# Editing a minibinder against an archaeal topoisomerase

The target is an archaeal topoisomerase, possibly a single domain of it: MFEDWDEWIRSLKKDSKEKLILVEGKKDKKALTMLGIRPEAIITLKGKAMFKIVEEIVDYGKECIILFDLDKKGKELYAEISKLLRRFGIKVDNRYRNFLFKTKLRQIEGILHYLKTIEA

The starting minibinder is: QSELQKKLDELSREMLAYLMRNDPKAAKEFYSSLKSNGFSEKELKRLKSRVIRVLARIVKFELAGGEVSEEDIKDLLEALEEEEEEEEEEQ

In silico complex, binder last:
């Protein structure tokens, strides 16, 4: 369990060296890149068939972090792709996602604004 | 329906069986054995893509509360073959 956002960000930067990070769209990827996360570790879902994304991840063979939106559609996408990946033996590291549920942040694309808000 | 297509369907069903019973190690070993037995990279890539496409449909159905039979898997592979033929003709 992450204690705070500083630990979450620091750990995500470290894990991005060995794990893939799956997000919904380019705005999510941009937000994480602005936090210092390696763009090479980030895979976007939007505009691609889910099976193509699964093919890519399975070919890499790396553990995957999934940071979709926490709304109804995002939860459904998470359930579907996480089950697919696990069937192929890909571990899904859900620690980062679980931390988000303990906060008010619901979309990764808004993380920079959200972090400035809670600093005040 | 070519003999190659029938063989790809048989191999797809075997790989799916491993994945459906939650044995990805067995699925990986099976796939690797096909490389050693002279299947081309193109054939293996097609097999893998077909398996992932069918499994994605199965997972979606299972999350909706459904169960998938061996006959359902056969039907899904058959439907996928038709989609692949249409894609080739449209090019």
């Amino acid at each position: 369990m992450f204690e705070d956002w500083d630990e979450w960000i620091r750990s995500l930067k470290k894990d991005s060296k060995e794990k893939l990070i799956l997000v919904e769209g380019k705005k999510d990827k941009k937000a994480l890149t602005m936090l210092g996360i390696r763009p090479e570790a980030i895979i976007t879902l939007k505009g691609k068939a889910m099976f193509k994304i699964v093919e890519e991840i399975v070919d890499y063979g790396k553990e995957c972090i999934i940071l979709f939106d926490l709304d109804k559609k995002g939860k459904e996408l998470y359930a579907e792709i996480s089950k697919l990946l696990r069937r192929f033996g890909i571990k899904v590291d859900n620690r980062y996602r679980n931390f988000l549920f303990k906060t008010k942040l619901r979309q990764i694309e808004g993380i920079l604004h959200y972090l400035k808000t809670i600093e005040a | 329906q070519s003999e190659l297509q029938k063989k790809l369907d048989e191999l797809s069903r075997e790989m799916l069986a491993y994945l459906m019973r939650n044995d990805p190690k067995a699925a990986k070993e099976f796939y690797s054995s096909l490389k050693s037995n002279g299947f081309s990279e193109k054939e293996l890539k097609r097999l893998k893509s077909r398996v992932i496409r069918v499994l994605a449909r199965i997972v979606k159905f299972e999350l909706a509360g459904g169960e998938v039979s061996e006959e359902d898997i056969k039907d899904l592979l058959e439907a996928l073959e038709e989609e692949e033929e249409e894609e080739e003709e449209e090019q």

Nothing here has been measured; all structures and effects on binding are computed predictions.

## Step 1: Lys48 to Gly, Leu55 to Ala

On binder helix 3, Lys48 forms a salt bridge with target Asp59, and Leu55 rests against target Leu84, Arg87 and Phe88. These edits likely make a much looser binder than the starting design, our current lead. No reliable complex emerges, perhaps because a charge pair and nonpolar surface disappear together.

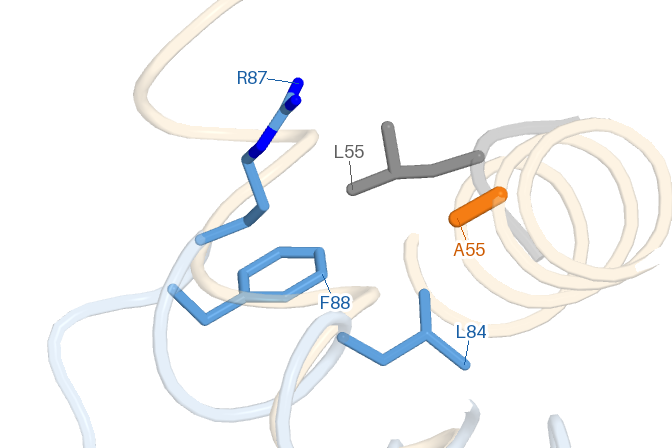
Leu55 to Ala overlaid on the earlier pose near target Leu84, Arg87 and Phe88, with the old side chain gray, the new orange and target residues blue. In every panel, a dashed line is a polar contact in that particular model; the text follows the consensus of the predictions, so the two can differ.

## Step 2: Asn22 to Leu, Lys48 to Gln, Leu55 to Lys

The binder's loop residue Asn22 grazes target Arg87, while Lys48 and Leu55 sit as before. Introducing these edits sharply decreases predicted affinity, and the placement becomes uncertain. Glutamine cannot form the salt bridge, and Lys55 would bring positive charge near target Arg87; either could hurt.

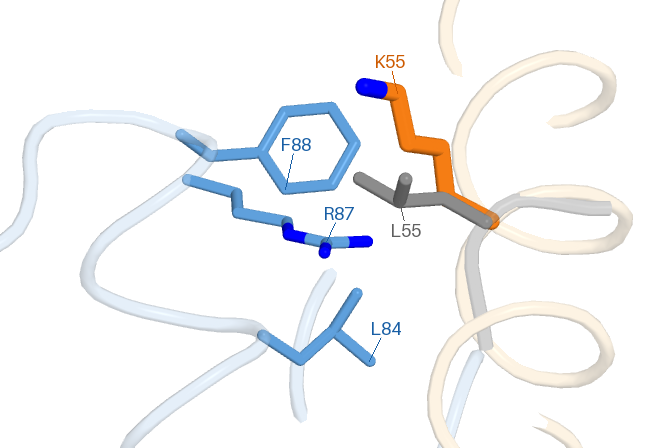
Leu55 to Lys, with target Leu84, Arg87 and Phe88.

## Step 3: Pro24 to Phe, Ile52 to Thr, Arg53 to Lys

Binder Pro24, on helix 2, meets target Phe88 and Gly89. Ile52 lies against target Phe51, Val54, Glu55 and Phe88, and Arg53 against Phe51. In the model, the combination weakens binding. All those contacts persist, and Phe24 adds target Arg87, so lost partners are not the explanation. The smaller, more polar threonine may suit its largely hydrophobic surroundings less well.

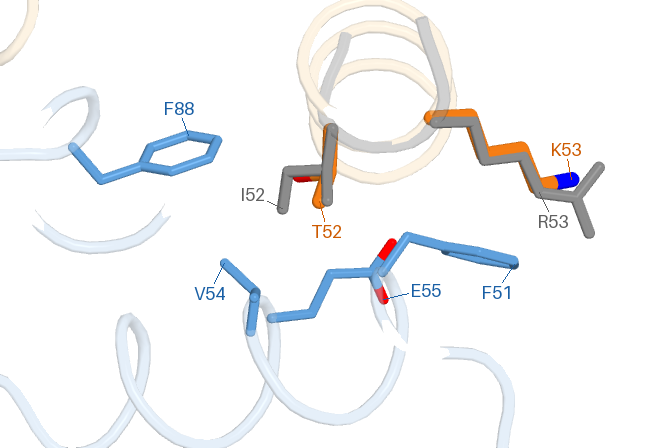
Ile52 to Thr and Arg53 to Lys, with target Phe51, Val54, Glu55 and Phe88.

## Step 4: Met20 to Glu, Glu62 to Ile

Met20, on binder helix 1, brushes target Arg87; binder Glu62 makes salt bridges with target Lys83 and Arg87. The expected effect on affinity is strongly detrimental, with no dependable pose. Isoleucine cannot balance those positive charges, a plausible cause, although Glu20 may contribute.

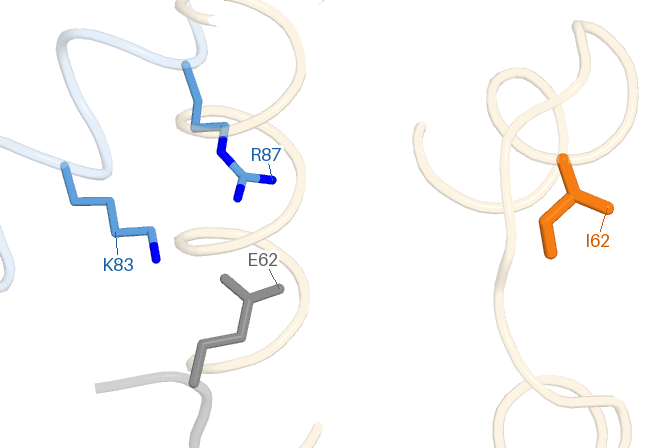
Glu62 to Ile overlaid on the earlier pose, with target Lys83 and Arg87.

## Step 5: Leu55 to Val, Glu62 to Lys

Binder Leu55 and Glu62 both contact target Arg87, one through packing and one through charge. This variant is predicted to reduce affinity greatly, and it finds no convincing placement. Lys62 would probably repel target Lys83 and Arg87, obscuring whatever the valine does.

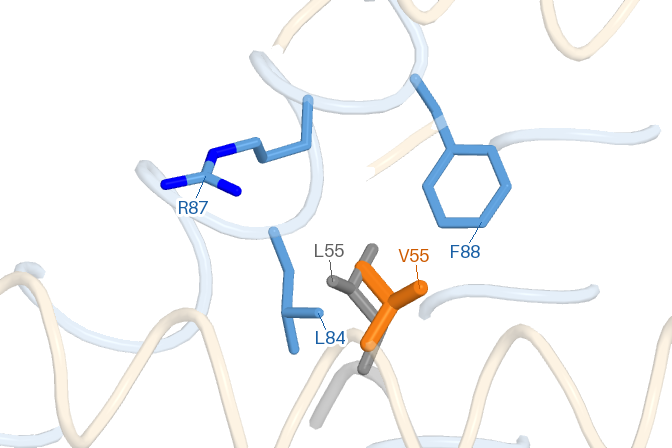
Leu55 to Val overlaid on the earlier pose, with target Leu84, Arg87 and Phe88.

## Step 6: Leu55 to Arg, Lys60 to Asn

Binder Leu55 covers the patch around target Leu84 and Phe88, and Lys60 leans on target Glu80. The pair likely makes a far looser binder than the current lead. The pose is unresolved, but a bulky cation seems ill suited beside target Arg87, and Asn60 removes positive charge near Glu80.

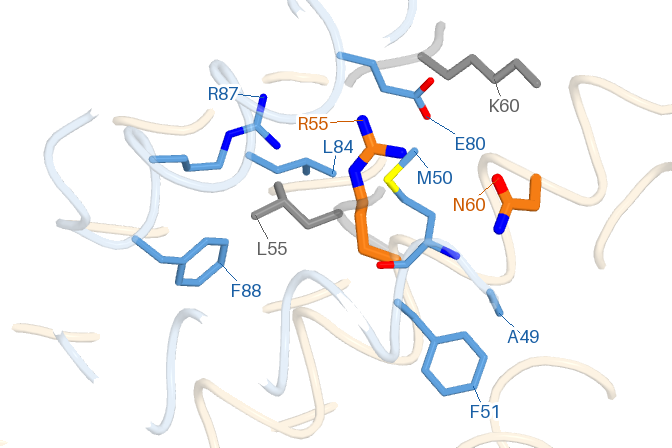
Leu55 to Arg and Lys60 to Asn, with target residues including Glu80, Leu84, Arg87 and Phe88.

## Step 7: Asp9 to Asn, Ala56 to Gln, Lys60 to Arg

Binder Asp9 has no lasting target contact, Ala56 touches target Leu84, and Lys60 touches Glu80. Introducing these edits increases predicted affinity, and all three enter the current lead. Gln56 keeps Leu84 and hydrogen-bonds to target Glu80, while Arg60 forms a salt bridge with that same carboxylate. Asn9 stays off the interface. Better pairing with Glu80 is the likely reason, though no edit is tested alone.

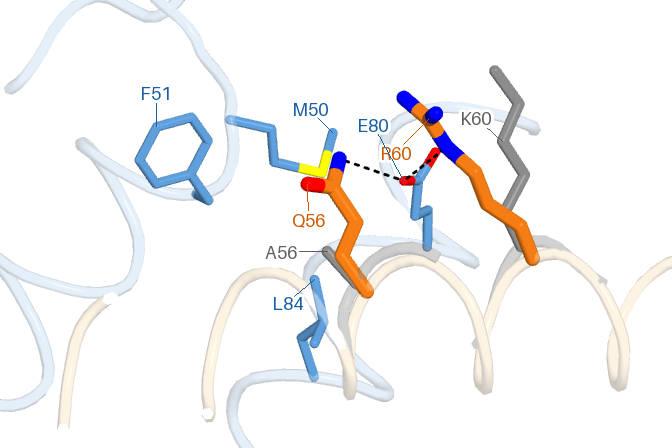
Ala56 to Gln and Lys60 to Arg, with target Met50, Phe51, Glu80 and Leu84.

## Step 8: Leu19 to Glu, Pro24 to Val, Arg53 to Asp

Binder Leu19 and Pro24 both contact target Phe88, and Arg53 lies against target Phe51. These edits are predicted to weaken binding severely, leaving no trustworthy complex. Carboxylates are costly to bury against aromatic rings, which could count against both Glu19 and Asp53.

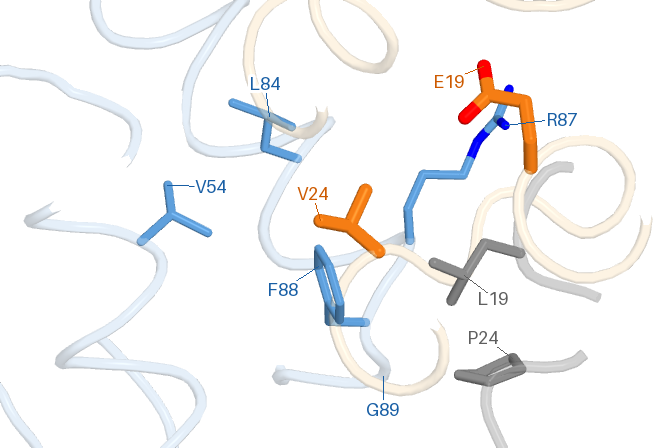
Pro24 to Val and Leu19 to Glu overlaid on the earlier pose, with target residues including Arg87, Phe88 and Gly89.

## Step 9: Ile52 to Glu, Leu55 to Phe

Binder Ile52 spans target Phe51, Val54, Glu55 and Phe88, with binder Leu55 also against Phe88. The computed effect on affinity is very detrimental, and docking is uncertain. Glu52 would put charge among hydrophobic groups and near target Glu55, while the new ring may crowd the interface.

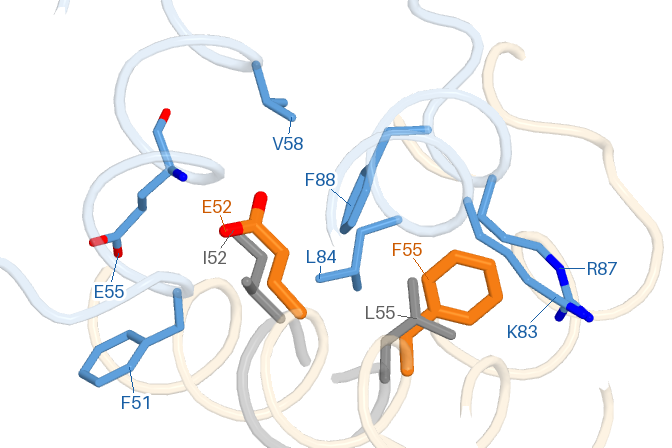
Ile52 to Glu and Leu55 to Phe overlaid on the earlier pose, with target residues including Phe51, Glu55, Leu84 and Phe88.

## Step 10: Leu19 to Gln, Val51 to Met, Arg53 to Tyr

Binder Leu19 contacts target Phe88, Val51 only skims it, and Arg53 meets target Phe51. The variant is strongly affinity-reducing in the model, with no settled pose. Both polar replacements of Leu19 accompany large losses, suggesting that Phe88 prefers a hydrocarbon neighbour, though other edits confound both cases.

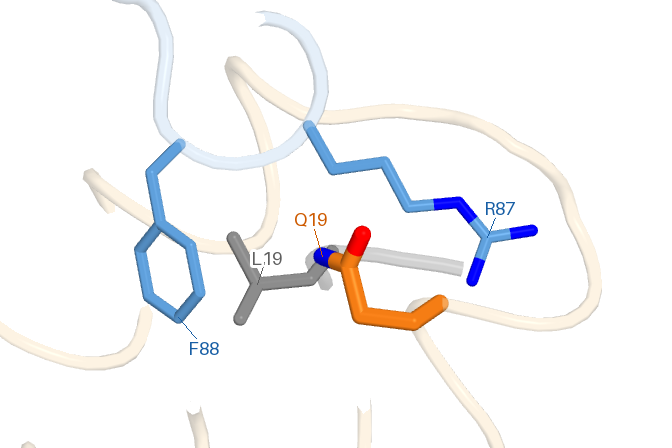
Leu19 to Gln, with target Arg87 and Phe88.

## Step 11: Val51 to Lys, Arg53 to Tyr, Glu62 to Asp

Binder Val51 borders target Phe88, Arg53 touches Phe51, and Glu62 pairs with Lys83 and Arg87. These edits likely loosen binding greatly relative to the current lead, and no clear pose survives. Aspartate keeps the charge but may lack the reach. Lys51 or the recurring Tyr53 could equally be responsible.

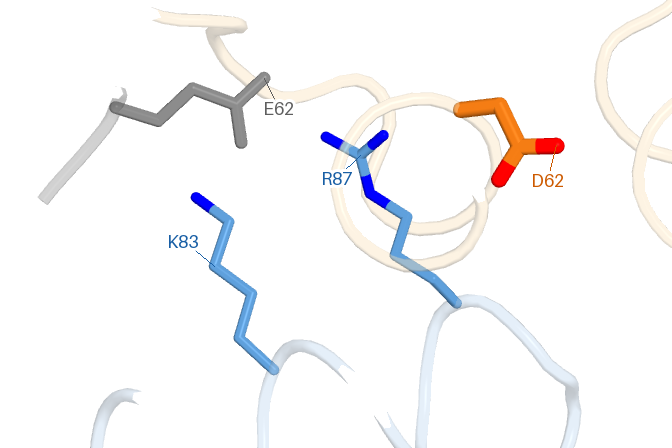
Glu62 to Asp overlaid on the earlier pose, with target Lys83 and Arg87.

## Step 12: Ser49 to Leu, Leu55 to Phe

Binder Ser49 lightly contacts target Phe51 and Glu55; binder Leu55 sits against Leu84, Arg87 and Phe88. Introducing the pair markedly decreases predicted affinity. Yet Leu49 settles against target Phe51 and Glu55, and Phe55 retains leucine's partners. The contacts do not explain the loss, though the extra bulk may prevent close seating.

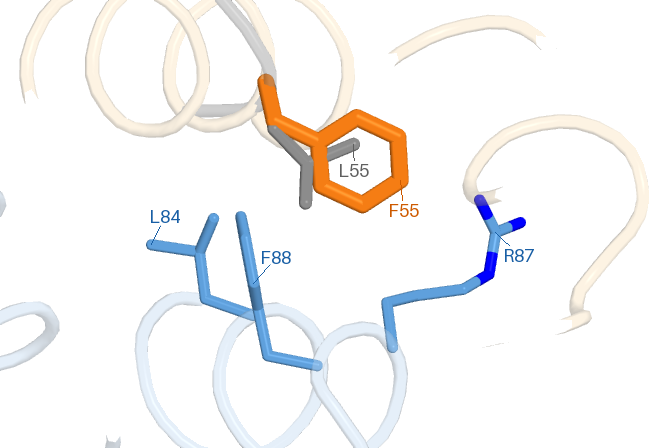
Leu55 to Phe, with target Leu84, Arg87 and Phe88.

## Step 13: Ser49 to Thr, Leu55 to Ala

The same binder residues change: Ser49 at the fringe of target Phe51 and Glu55, and Leu55 on the Phe88 patch. In the model, these edits strengthen binding, and both join the current lead. Thr49 rests on target Phe51 and hydrogen-bonds to Glu55, as suits a side chain with a methyl and a hydroxyl. Ala55 keeps only Phe88, but binder Leu19 gains target Arg87 and Leu63 gains Lys83, perhaps because the helices settle closer. Ala55 also appeared in step 1, so that loss may reflect Gly48 or the earlier background.

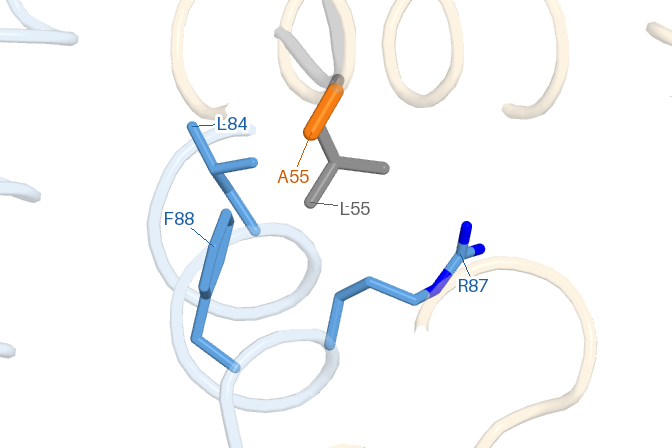
Leu55 to Ala, with target Leu84, Arg87 and Phe88.

## Step 14: Glu3 to Ser, Ser32 to Asp, Ala79 to Glu

These residues, on binder helices 1, 2 and 4, make no persistent target contact. The expected effect on affinity is heavily detrimental, with no credible complex. Interface contacts offer no explanation; the binder's own fold may be disturbed.

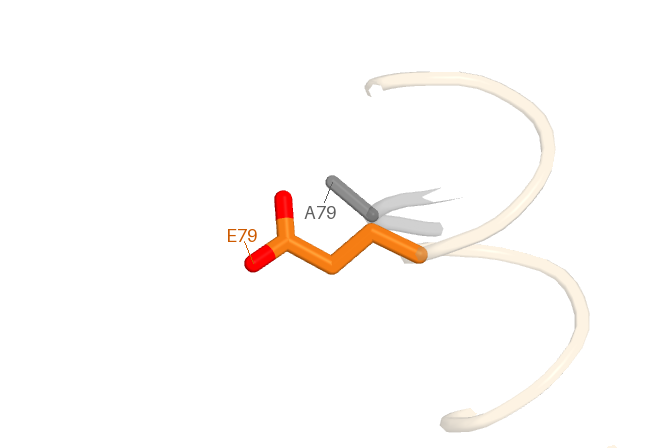
Binder Ala79 to Glu overlaid on the earlier pose, with no target residue close enough to draw.

## Step 15: Ser32 to Asp, Phe61 to Leu, Leu80 to Val

Binder Ser32, Phe61 and Leu80 also lack steady target contacts. This variant is predicted to enhance affinity and becomes the current lead. The new residues remain off the interface, so the gain is presumably indirect, perhaps through the binder's internal packing. Asp32 is tolerated here, which shifts suspicion in step 14 toward Ser3 or Glu79.

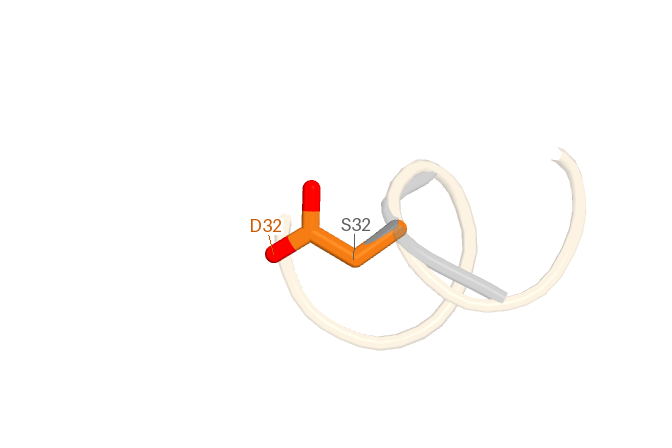
Ser32 to Asp, with no target residue close enough to draw.

## Step 16: Tyr31 to Phe, Asn37 to Lys, Glu67 to Lys

Tyr31, on binder helix 2, and the loop residues Asn37 and Glu67 have no regular target partners. The edits likely make the binder neither tighter nor looser, and the current lead stands. The replacements find no partners either, consistent with the neutral result.

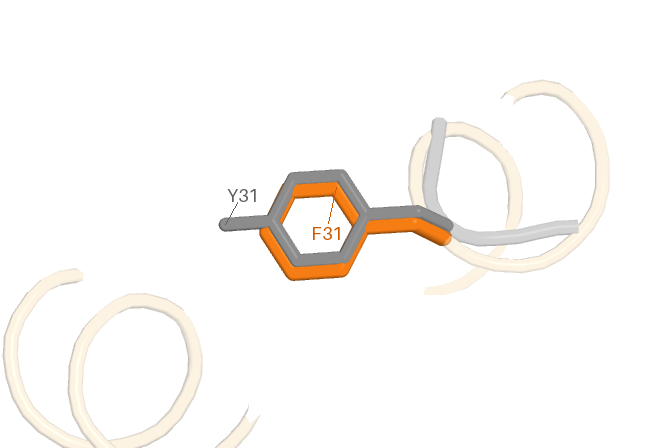
Tyr31 to Phe, with no target residue close enough to draw.

## Step 17: Glu14 to Arg, Glu71 to Gln

Neither Glu14, on binder helix 1, nor Glu71, on helix 4, holds a target contact. Introducing these edits leaves predicted affinity essentially unchanged, and they are not kept. Both positions stay off the interface. Binder Asn22 gains a hydrogen bond to target Arg87, without evident benefit.

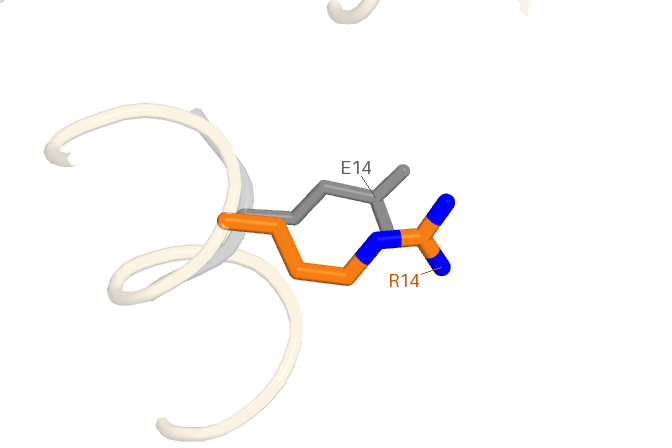
Glu14 to Arg, with no target residue close enough to draw.

## The final design and what the target wants

The best design combines the edits of steps 7, 13 and 15, and is predicted, with a confidently modelled interface, to bind far better than the start: QSELQKKLNELSREMLAYLMRNDPKAAKEFYDSLKSNGFSEKELKRLKTRVIRVAQRIVRLELAGGEVSEEDIKDLLEAVEEEEEEEEEEQ

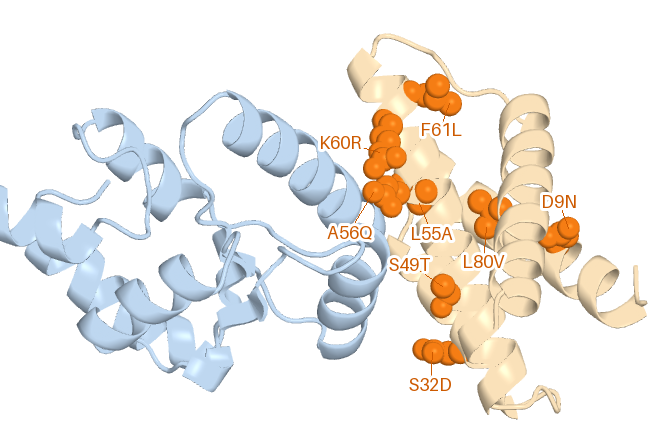
The final complex, with the target pale blue, the binder pale orange and side chains that differ from the start as orange spheres.

The predictions favor an interface carried mainly by binder helix 3, with a nonpolar centre. Ile52 spans target Phe51, Val54 and Phe88, and Val59 covers Leu84. Leu19, Pro24, Val51 and a small Ala55 surround target Phe88, while Arg53 lies against Phe51 and Leu63 against Ala79, Glu80 and Lys83.

Around that centre, they favor complementary polar groups: binder Lys45 and Thr49 for target Glu55, Lys48 for Asp59, Gln56 and Arg60 for Glu80, and a full-length Glu62 for Lys83 and Arg87.

They disfavor polar residues at binder positions 19 and 52, bulk or positive charge at 55, and giving up the salt bridges at 48 and 62. Even edits away from the interface can matter in either direction. Because edits always came in groups, each single-position preference remains an inference.